# A helical minibinder on ribosomal protein uL5

The binder covers a stretch of β-sheet on bacterial large ribosomal subunit protein uL5, together with its flanking loops. The sheet mixes hydrophobic, polar and basic side chains, with an exposed hydrophobic loop on one side and a more polar loop on the other.

Target sequence: MSALQQFNKEIVPALKEKLGVKNIHSVPRIEKVVVSVGIGSLATRKSVKDFDEFEKNLIKITGQKPTLIKSRKSISNFKLREGMPVMYKVTLRRARAYDFLARFVKVVLPRLRDFSGLSSKSFDQKGNMNIGLVNYNIFPELNVDDVNTPMGLQITIVTSTTSTERSKALLQELGLLFK

Starting binder, 63 residues: SDEDEVQIYMVMNMIRMFIQNGMKDPEALSDIMQEFIDQLDPSPETRAYMESLVEKGKKIIAQ

A model of the two together, with the target as the first chain:
Amino acid sequence: MSALQQFNKEIVPALKEKLGVKNIHSVPRIEKVVVSVGIGSLATRKSVKDFDEFEKNLIKITGQKPTLIKSRKSISNFKLREGMPVMYKVTLRRARAYDFLARFVKVVLPRLRDFSGLSSKSFDQKGNMNIGLVNYNIFPELNVDDVNTPMGLQITIVTSTTSTERSKALLQELGLLFK
Amino acid sequence: SDEDEVQIYMVMNMIRMFIQNGMKDPEALSDIMQEFIDQLDPSPETRAYMESLVEKGKKIIAQ
Repeated sequence: MSALQQFNKEIVPALKEKLGVKNIHSVPRIEKVVVSVGIGSLATRKSVKDFDEFEKNLIKITGQKPTLIKSRKSISNFKLREGMPVMYKVTLRRARAYDFLARFVKVVLPRLRDFSGLSSKSFDQKGNMNIGLVNYNIFPELNVDDVNTPMGLQITIVTSTTSTERSKALLQELGLLFK
Repeated sequence: SDEDEVQIYMVMNMIRMFIQNGMKDPEALSDIMQEFIDQLDPSPETRAYMESLVEKGKKIIAQ
């Protein structure tokens, strides 16, 4: 049973009761999960020449080919020019989003040595959760030989609700631990 | 909205880079990041969120 099927069958009824909503269509859900790796000079102090490593690693982590994002602005005192590569981004929806979150909760988070729960302050004003990882080598899909350049990874979980309370309840039912 | 998301990720990455590379002065972090944010000229909602990220980074440095 896929993580999305498990969500629909087991978690949605639990959330409906927990949140006291009358309509199952009012139960919050995951709209998308955005996974990104900053690759430009702004994201690293090193000149990074081979972006293929980051693309391949994101495919392994997410199961989806990332999009290369280039800057739309030039900011000369930060050495940023329009057209410069700044990140790889993967947007996961539906089954792929839920499958990724399940692996993240069950496999990736337990590997963090000092993890005691996510802070509720990591929600933005729109109810989205933002998680930064120092090094994406924490993902079990990557072997030692796959990571020649250690990179940070950003995970943004976009929910169907703007309520931080409801977004937190959703993520708790999906297995995310909060402080 | 997509451009705002990219800009937020750029701000997050810069803050992380400064902290990882040993930035010790919270006000220096704030000054640098405010200049960068001003030049990005994001929407008011996005600016408020970016500024909250800078404040979080300052607290990390101060501890």

All structures and binding outcomes here are computed predictions, and none has been checked by experiment.

Binder helix 1 lies across the sheet, helix 2 meets the loop carrying target Ile75 and Phe78, and helix 3 sits by target Asp124. Each variant is made from, and compared with, the best design so far, called the parent sequence. Substitutions are always in the binder.

## The flanking loops

When p.Ile32Phe + p.Tyr49Phe is introduced, the predicted complex is weaker. In the parent, binder Ile32 rests against target Phe78, while binder Tyr49 contacts target Asp124 and hydrogen-bonds to Asn130. The variant has no reliable placement, so crowding at position 32 and the missing hydroxyl at 49 are only candidate explanations.

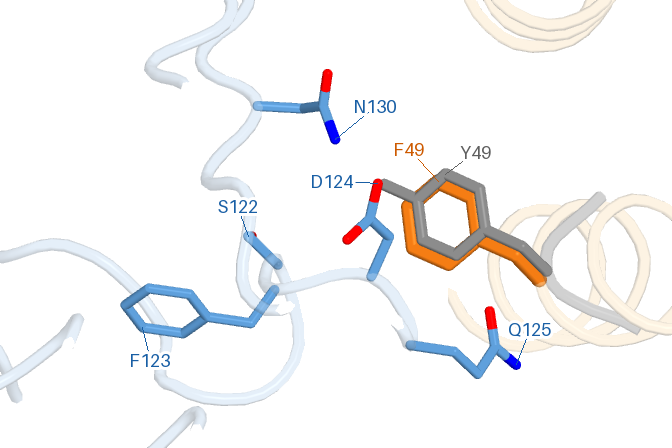
The p.Tyr49Phe site, with the old side chain gray, the new one orange, and target residues including Asp124 and Asn130 blue. These views use one predicted model apiece and draw its polar contacts as dashes; only those that persist from model to model count as bonds in the text.

With p.Met10Val + p.Phe36Val in place, the model suggests poorer binding. Binder Met10 had covered target Leu80, and binder Phe36 target Ile75 and Phe78. No convincing complex forms, perhaps because valines are too short to reach that hydrophobic patch.

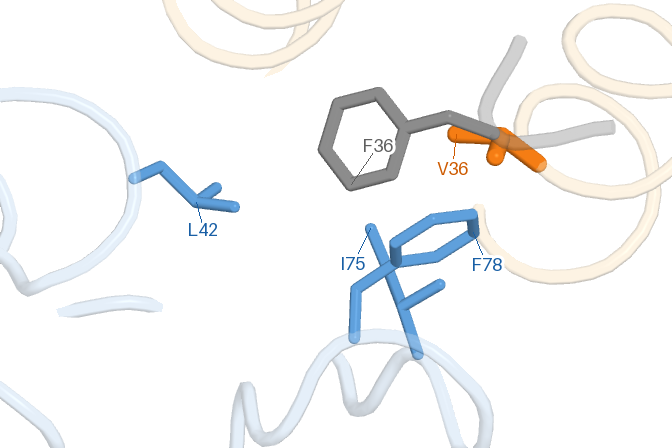
The p.Phe36Val site beside target Leu42, Ile75 and Phe78.

For p.Gln39Glu + p.Lys56Gln, predicted binding improves, and both are carried forward. Binder residue 39 stays against target Ile75, trading a hydrogen bond with Asn77 for a backbone-mediated one to Lys73. Binder Lys56 only grazed target Ser122, whereas the glutamine bonds to the backbone of target Lys121 and Phe123 and contacts Asp124. A neutral amide plausibly suits that exposed backbone, though either substitution could be responsible.

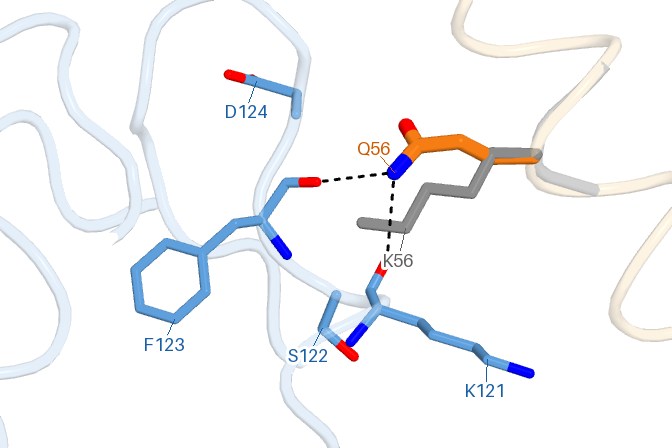
The p.Lys56Gln site by target Lys121 to Asp124, with the old binder laid onto the new pose.

## The centre of the sheet and its surroundings

The modelled grip of p.Tyr9Leu + p.Asn13His tightens, making this the parent sequence. Leucine keeps the tyrosine's contact with target Met87, gives up Val34, Lys89 and Thr156, and picks up Gln154. Binder Asn13 offered a backbone hydrogen bond to target Gln154; histidine bonds to target Ser36 and the Gly38 backbone while lying against Val37, Leu42 and Gln154. A ring that both packs and hydrogen-bonds seems well matched to this mixed surface.

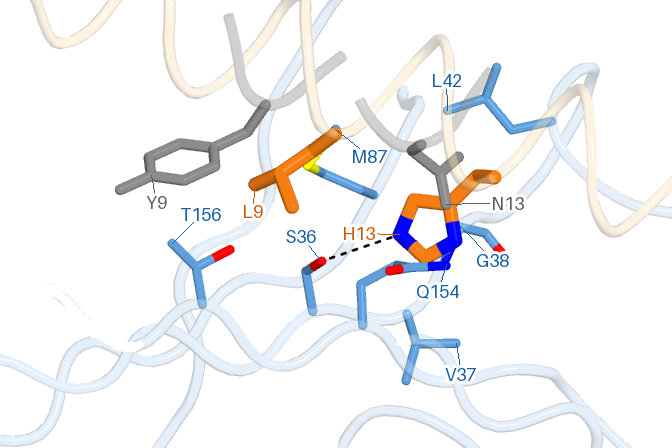
The p.Tyr9Leu + p.Asn13His sites over target Ser36, Gly38, Met87 and Gln154.

The p.Leu9Phe + p.His13Leu + p.Arg16Leu + p.Tyr49Phe change hurts predicted binding. The binder docks differently, with its Phe9 taking over the patch at target Ser36 to Gly38 and its Leu13 hardly engaged. Binder Leu16 and Phe49 find new packing, which apparently cannot repay the hydrogen bonds lost with His13 and Tyr49.

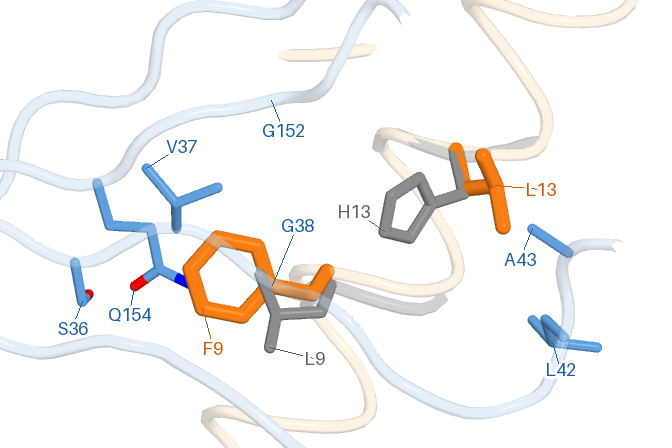
The p.Leu9Phe + p.His13Leu sites near target Ser36 and Gly38, with the old binder laid onto the new pose.

Introducing p.Glu3Met + p.Met12Ile + p.Arg16Tyr + p.Tyr49Trp makes the computed complex far weaker. The salt bridge from binder Glu3 to target Arg72 is no longer possible, and the hydroxyl of binder Tyr49 is gone. Without a trustworthy pose, the damage cannot be apportioned.

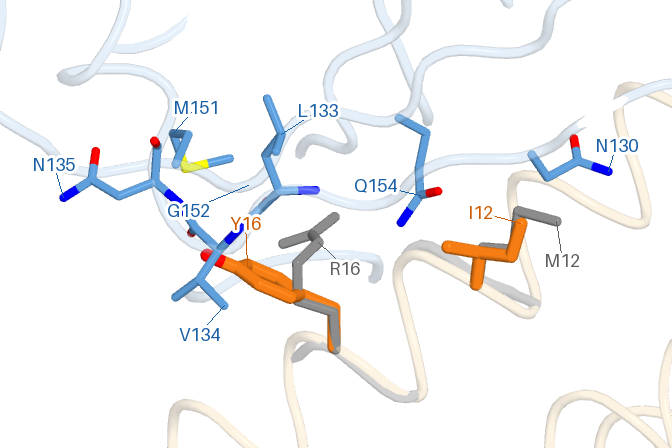
The p.Arg16Tyr + p.Met12Ile sites, overlaid on the parent's pose near target Asn130, Gly152 and Gln154.

With p.Leu9Glu + p.His13Lys, the binder is expected to bind far worse, and it finds no dependable placement. Burying a carboxylate against target Met87 is probably costly, and a flexible lysine is unlikely to reproduce the histidine's fit at target Ser36 and Gly38.

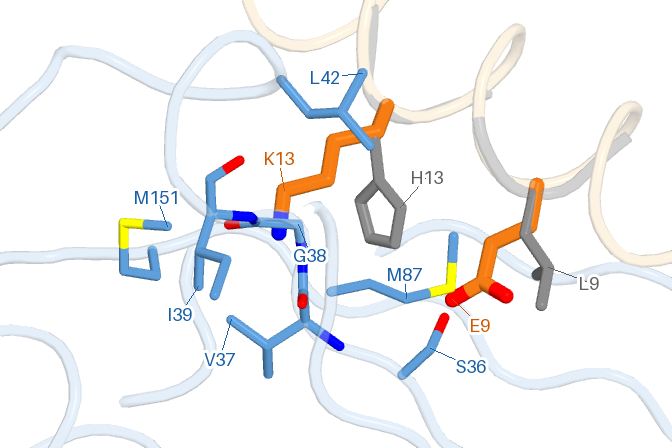
The p.His13Lys + p.Leu9Glu sites, overlaid on the parent's pose near target Ser36, Gly38 and Met87.

For p.Val6Thr + p.Met10Glu + p.Met12Arg + p.Arg16Asn, the prediction is weakened binding. Binder Thr6 and Arg12 gain hydrogen bonds to target Lys89 and Asn130, but positions 6, 10 and 16 let go of target Ile69, Leu42 and Gly152, respectively. Exchanging that packing for polar contacts looks like a poor trade.

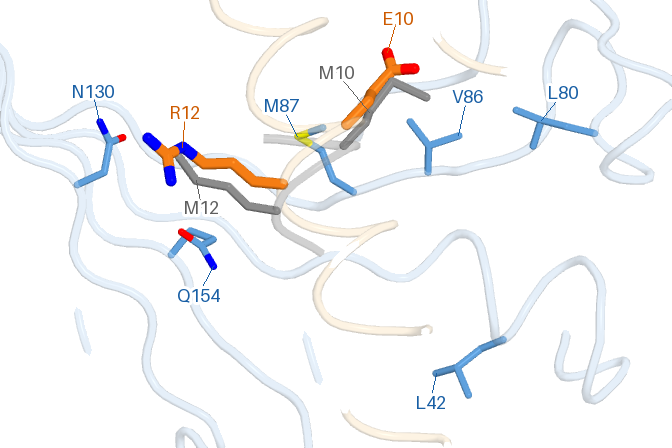
The p.Met12Arg + p.Met10Glu sites with target Leu42, Met87, Asn130 and Gln154.

The predicted grip of p.His13Asn + p.Asn21Ser + p.Phe36Trp + p.Glu45Met loosens greatly. The binder shifts, and its Asn13 replaces the histidine's network with just a backbone bond to target Gln154. The tryptophan keeps target Phe78 but leaves Ile75 and Leu80, while binder Ser21 and Met45 make no lasting contact.

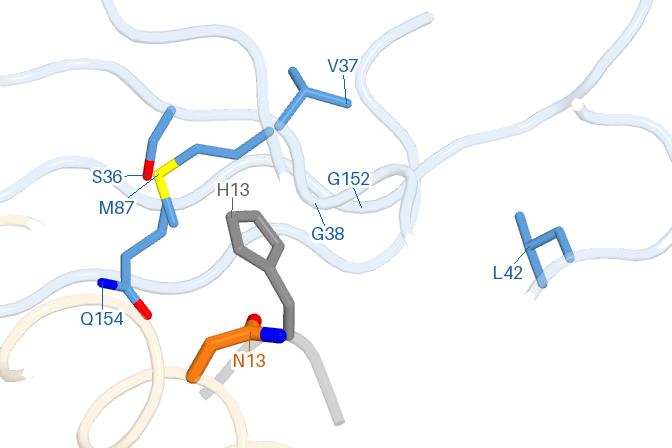
The p.His13Asn site by target Ser36, Gly38 and Gln154.

## Around target Gln154 and the periphery

The p.Met12His + p.Gln20Phe change helps modelled binding, and both join the parent sequence. Binder His12 retains methionine's packing against target Asn130 and Gln154 and adds a hydrogen bond to the latter. Binder Phe20 gives up a bond to the backbone of target Val134 but still lies against that residue, presumably a good hydrophobic partner.

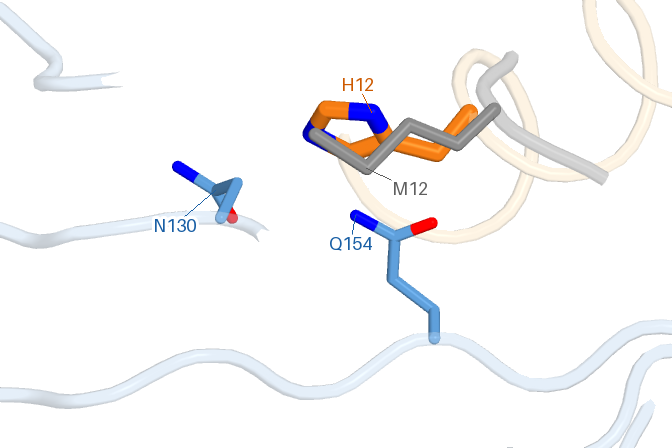
The p.Met12His site with target Asn130 and Gln154.

When p.Arg16Asn + p.Phe36Met is introduced, the predicted complex is weaker. The shorter binder Asn16 loses arginine's hydrogen bond to target Gln154, and the methionine holds target Ile75 and Phe78 but not Leu80. Either loss could matter.

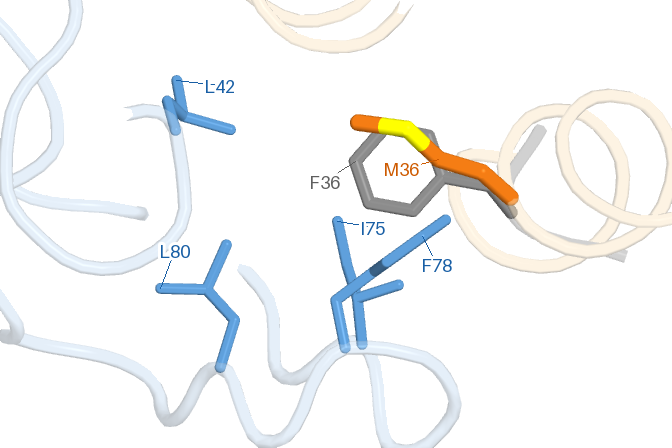
The p.Phe36Met site among target Ile75, Phe78 and Leu80.

With p.Arg16Asn + p.Ala48Lys, the model points to poorer binding. The bond from position 16 to target Gln154 again disappears, and binder Lys48, replacing an unengaged alanine, merely brushes target Gln125, seemingly too little to compensate.

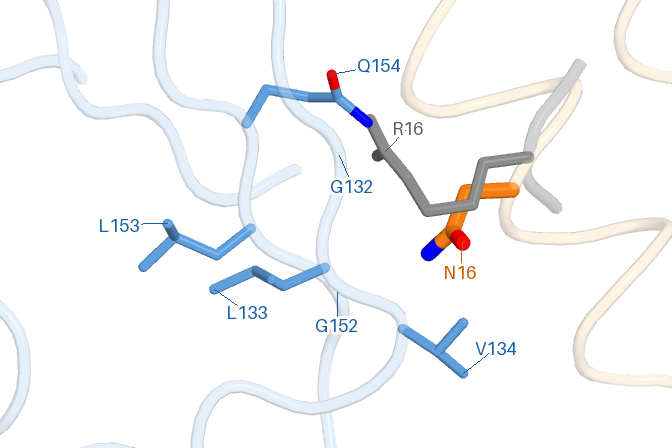
The p.Arg16Asn site near target Leu133, Gly152 and Gln154.

For p.Ile19Arg + p.Ala28Lys, computed binding improves, and both are kept. Neither position touches the target consistently before or after, so the contacts do not explain the gain.

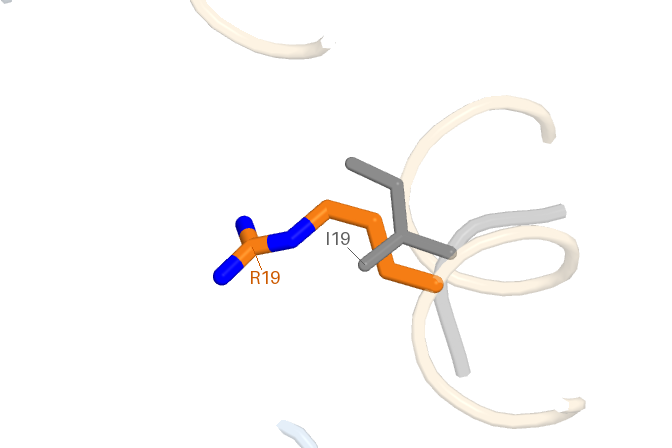
The p.Ile19Arg site, with no target residue close enough to draw.

## The charged edges and neighbouring packing

The modelled grip of p.Met17Phe + p.Lys59Glu loosens. Binder Phe17 adds target Arg45 to methionine's contacts with Ala43 and Thr44, and binder Glu59 turns a like-charge encounter with target Lys121 into a salt bridge. However, binder Leu9 and His13 both lose packing against target Ser36, so disruption at the centre may outweigh gains at the rim.

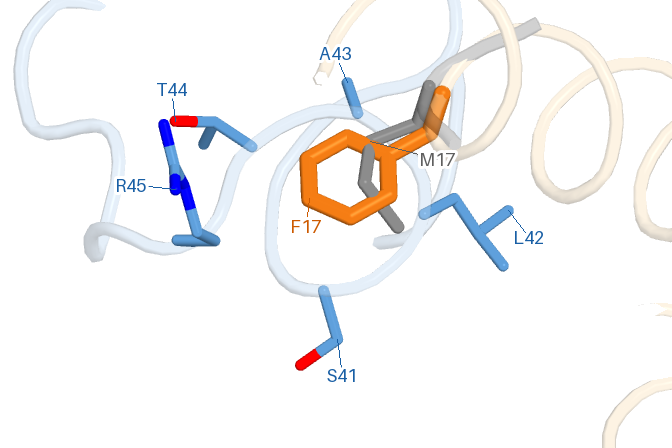
The p.Met17Phe site beside target Ala43, Thr44 and Arg45.

The p.Glu5Gln + p.Glu35Asp change hurts predicted binding. Neutralising binder Glu5 removes its salt bridges to target Lys32 and Lys89, a plausible cause. The shorter binder Asp35 also loses a hydrogen bond to target Asn77, though it stays against Phe78.

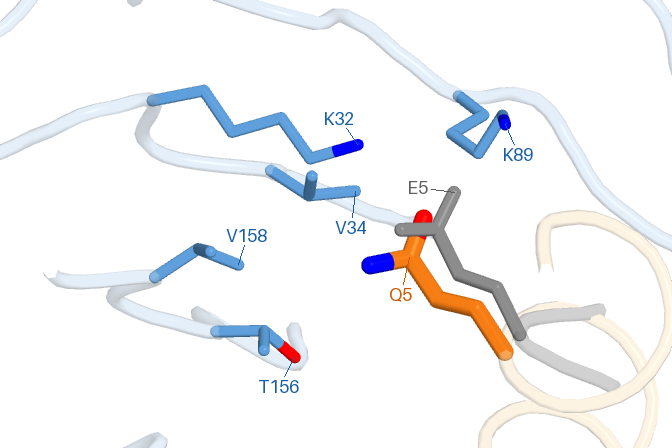
The p.Glu5Gln site near target Lys32 and Lys89.

Introducing p.Leu9Thr + p.Phe36Ile makes the computed complex far weaker. Threonine keeps target Met87 and Gln154 but loses Ser36, and isoleucine keeps target Ile75 but loses Leu42 and Phe78. Binder Glu5 also parts from target Lys89. These smaller, β-branched residues probably underfill both sites.

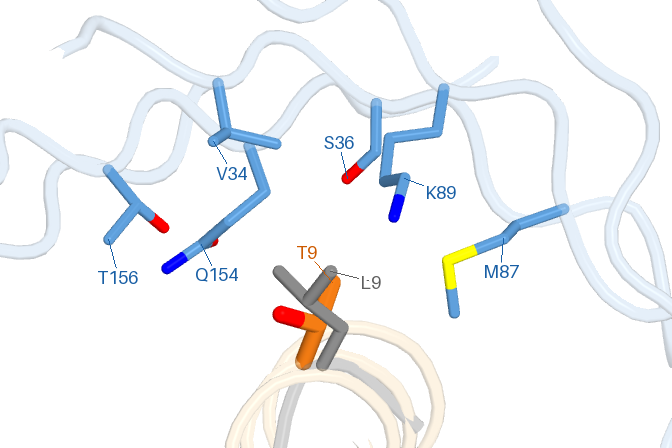
The p.Leu9Thr site over target Ser36, Met87 and Gln154.

With p.Arg16Asn + p.Leu29Phe + p.Glu35Arg + p.Lys59Glu, the binder is expected to bind better, and it becomes the parent sequence. Here binder Asn16 keeps the hydrogen bond to target Gln154, while dropping arginine's contacts with Leu133 and Gly152. Binder Glu59 removes the like charge near target Lys121 without forming a bridge. Binder Arg35 loses the bond to target Asn77, and position 29 stays off the interface.

Elsewhere, binder His12 gains a bond to target Asn130, and binder Phe20 reaches target Gly132. Since p.Arg16Asn and p.Lys59Glu also occur in losing variants, their value probably depends on context, and no single substitution can take the credit.

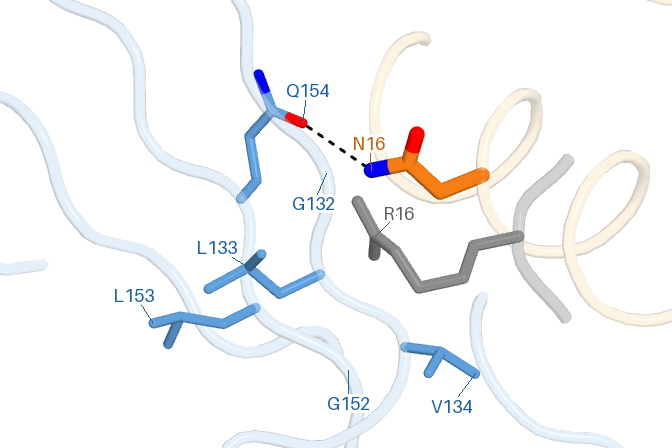
The p.Arg16Asn site with target Gly132, Leu133 and Gln154.

For p.Glu5Asp + p.Val6Leu, predicted binding is greatly weakened. Binder Asp5 keeps the charge but loses the bridges to target Lys32 and Lys89, suggesting that reach matters too. The larger binder Leu6 still meets target Ile69 and now also touches Lys89, so it may share the blame.

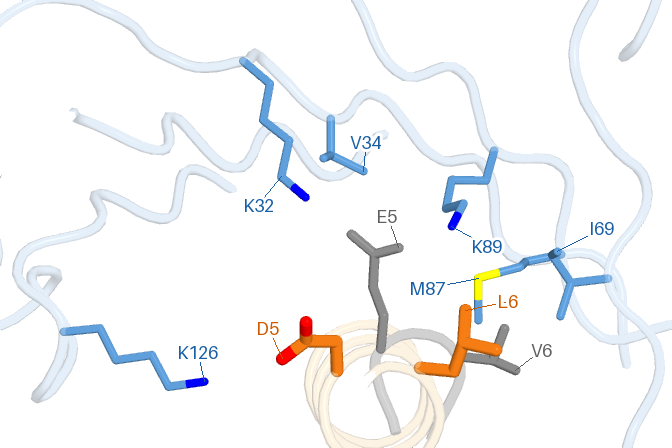
The p.Val6Leu + p.Glu5Asp sites with target Lys32, Ile69 and Lys89.

## The whole interface

The best design is the p.Arg16Asn + p.Leu29Phe + p.Glu35Arg + p.Lys59Glu variant, which inherits p.Tyr9Leu + p.Met12His + p.Asn13His + p.Ile19Arg + p.Gln20Phe + p.Ala28Lys + p.Gln39Glu + p.Lys56Gln. Its interface is confidently modelled, and its predicted binding is far better than that of the starting binder.

Final sequence: SDEDEVQILMVHHMINMFRFNGMKDPEKFSDIMQRFIDELDPSPETRAYMESLVEQGKEIIAQ

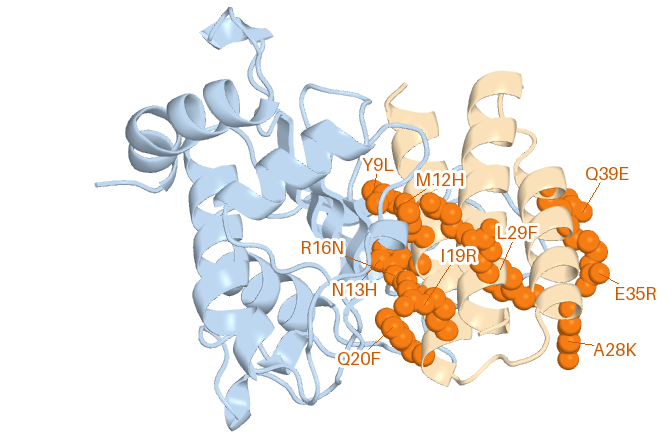
The final complex, with the target pale blue, the binder pale orange, and side chains that differ from the start as orange spheres.

Because substitutions always came in groups, preferences at single positions remain inferences. On helix 1, the predictions favor a glutamate at 5 that reaches target Lys32 and Lys89, modest hydrophobic residues at 6, 9 and 10 over target Ile69 and Met87, and histidine at 13 against target Ser36 and Gly38. They also favor hydrogen-bonding side chains at binder positions 12 and 16 for target Asn130 and Gln154, and phenylalanine at 20 by target Val134.

On the flanks, they favor binder Phe36 against target Phe78, binder Tyr49 with its hydroxyl near target Asp124, and binder Gln56 along the backbone of target Lys121 and Phe123. They argue against shortening or neutralising binder Glu5, putting charge at 9, 10 or 13, replacing binder His13, Phe36 or Tyr49, and adding rim contacts at the expense of packing on the sheet.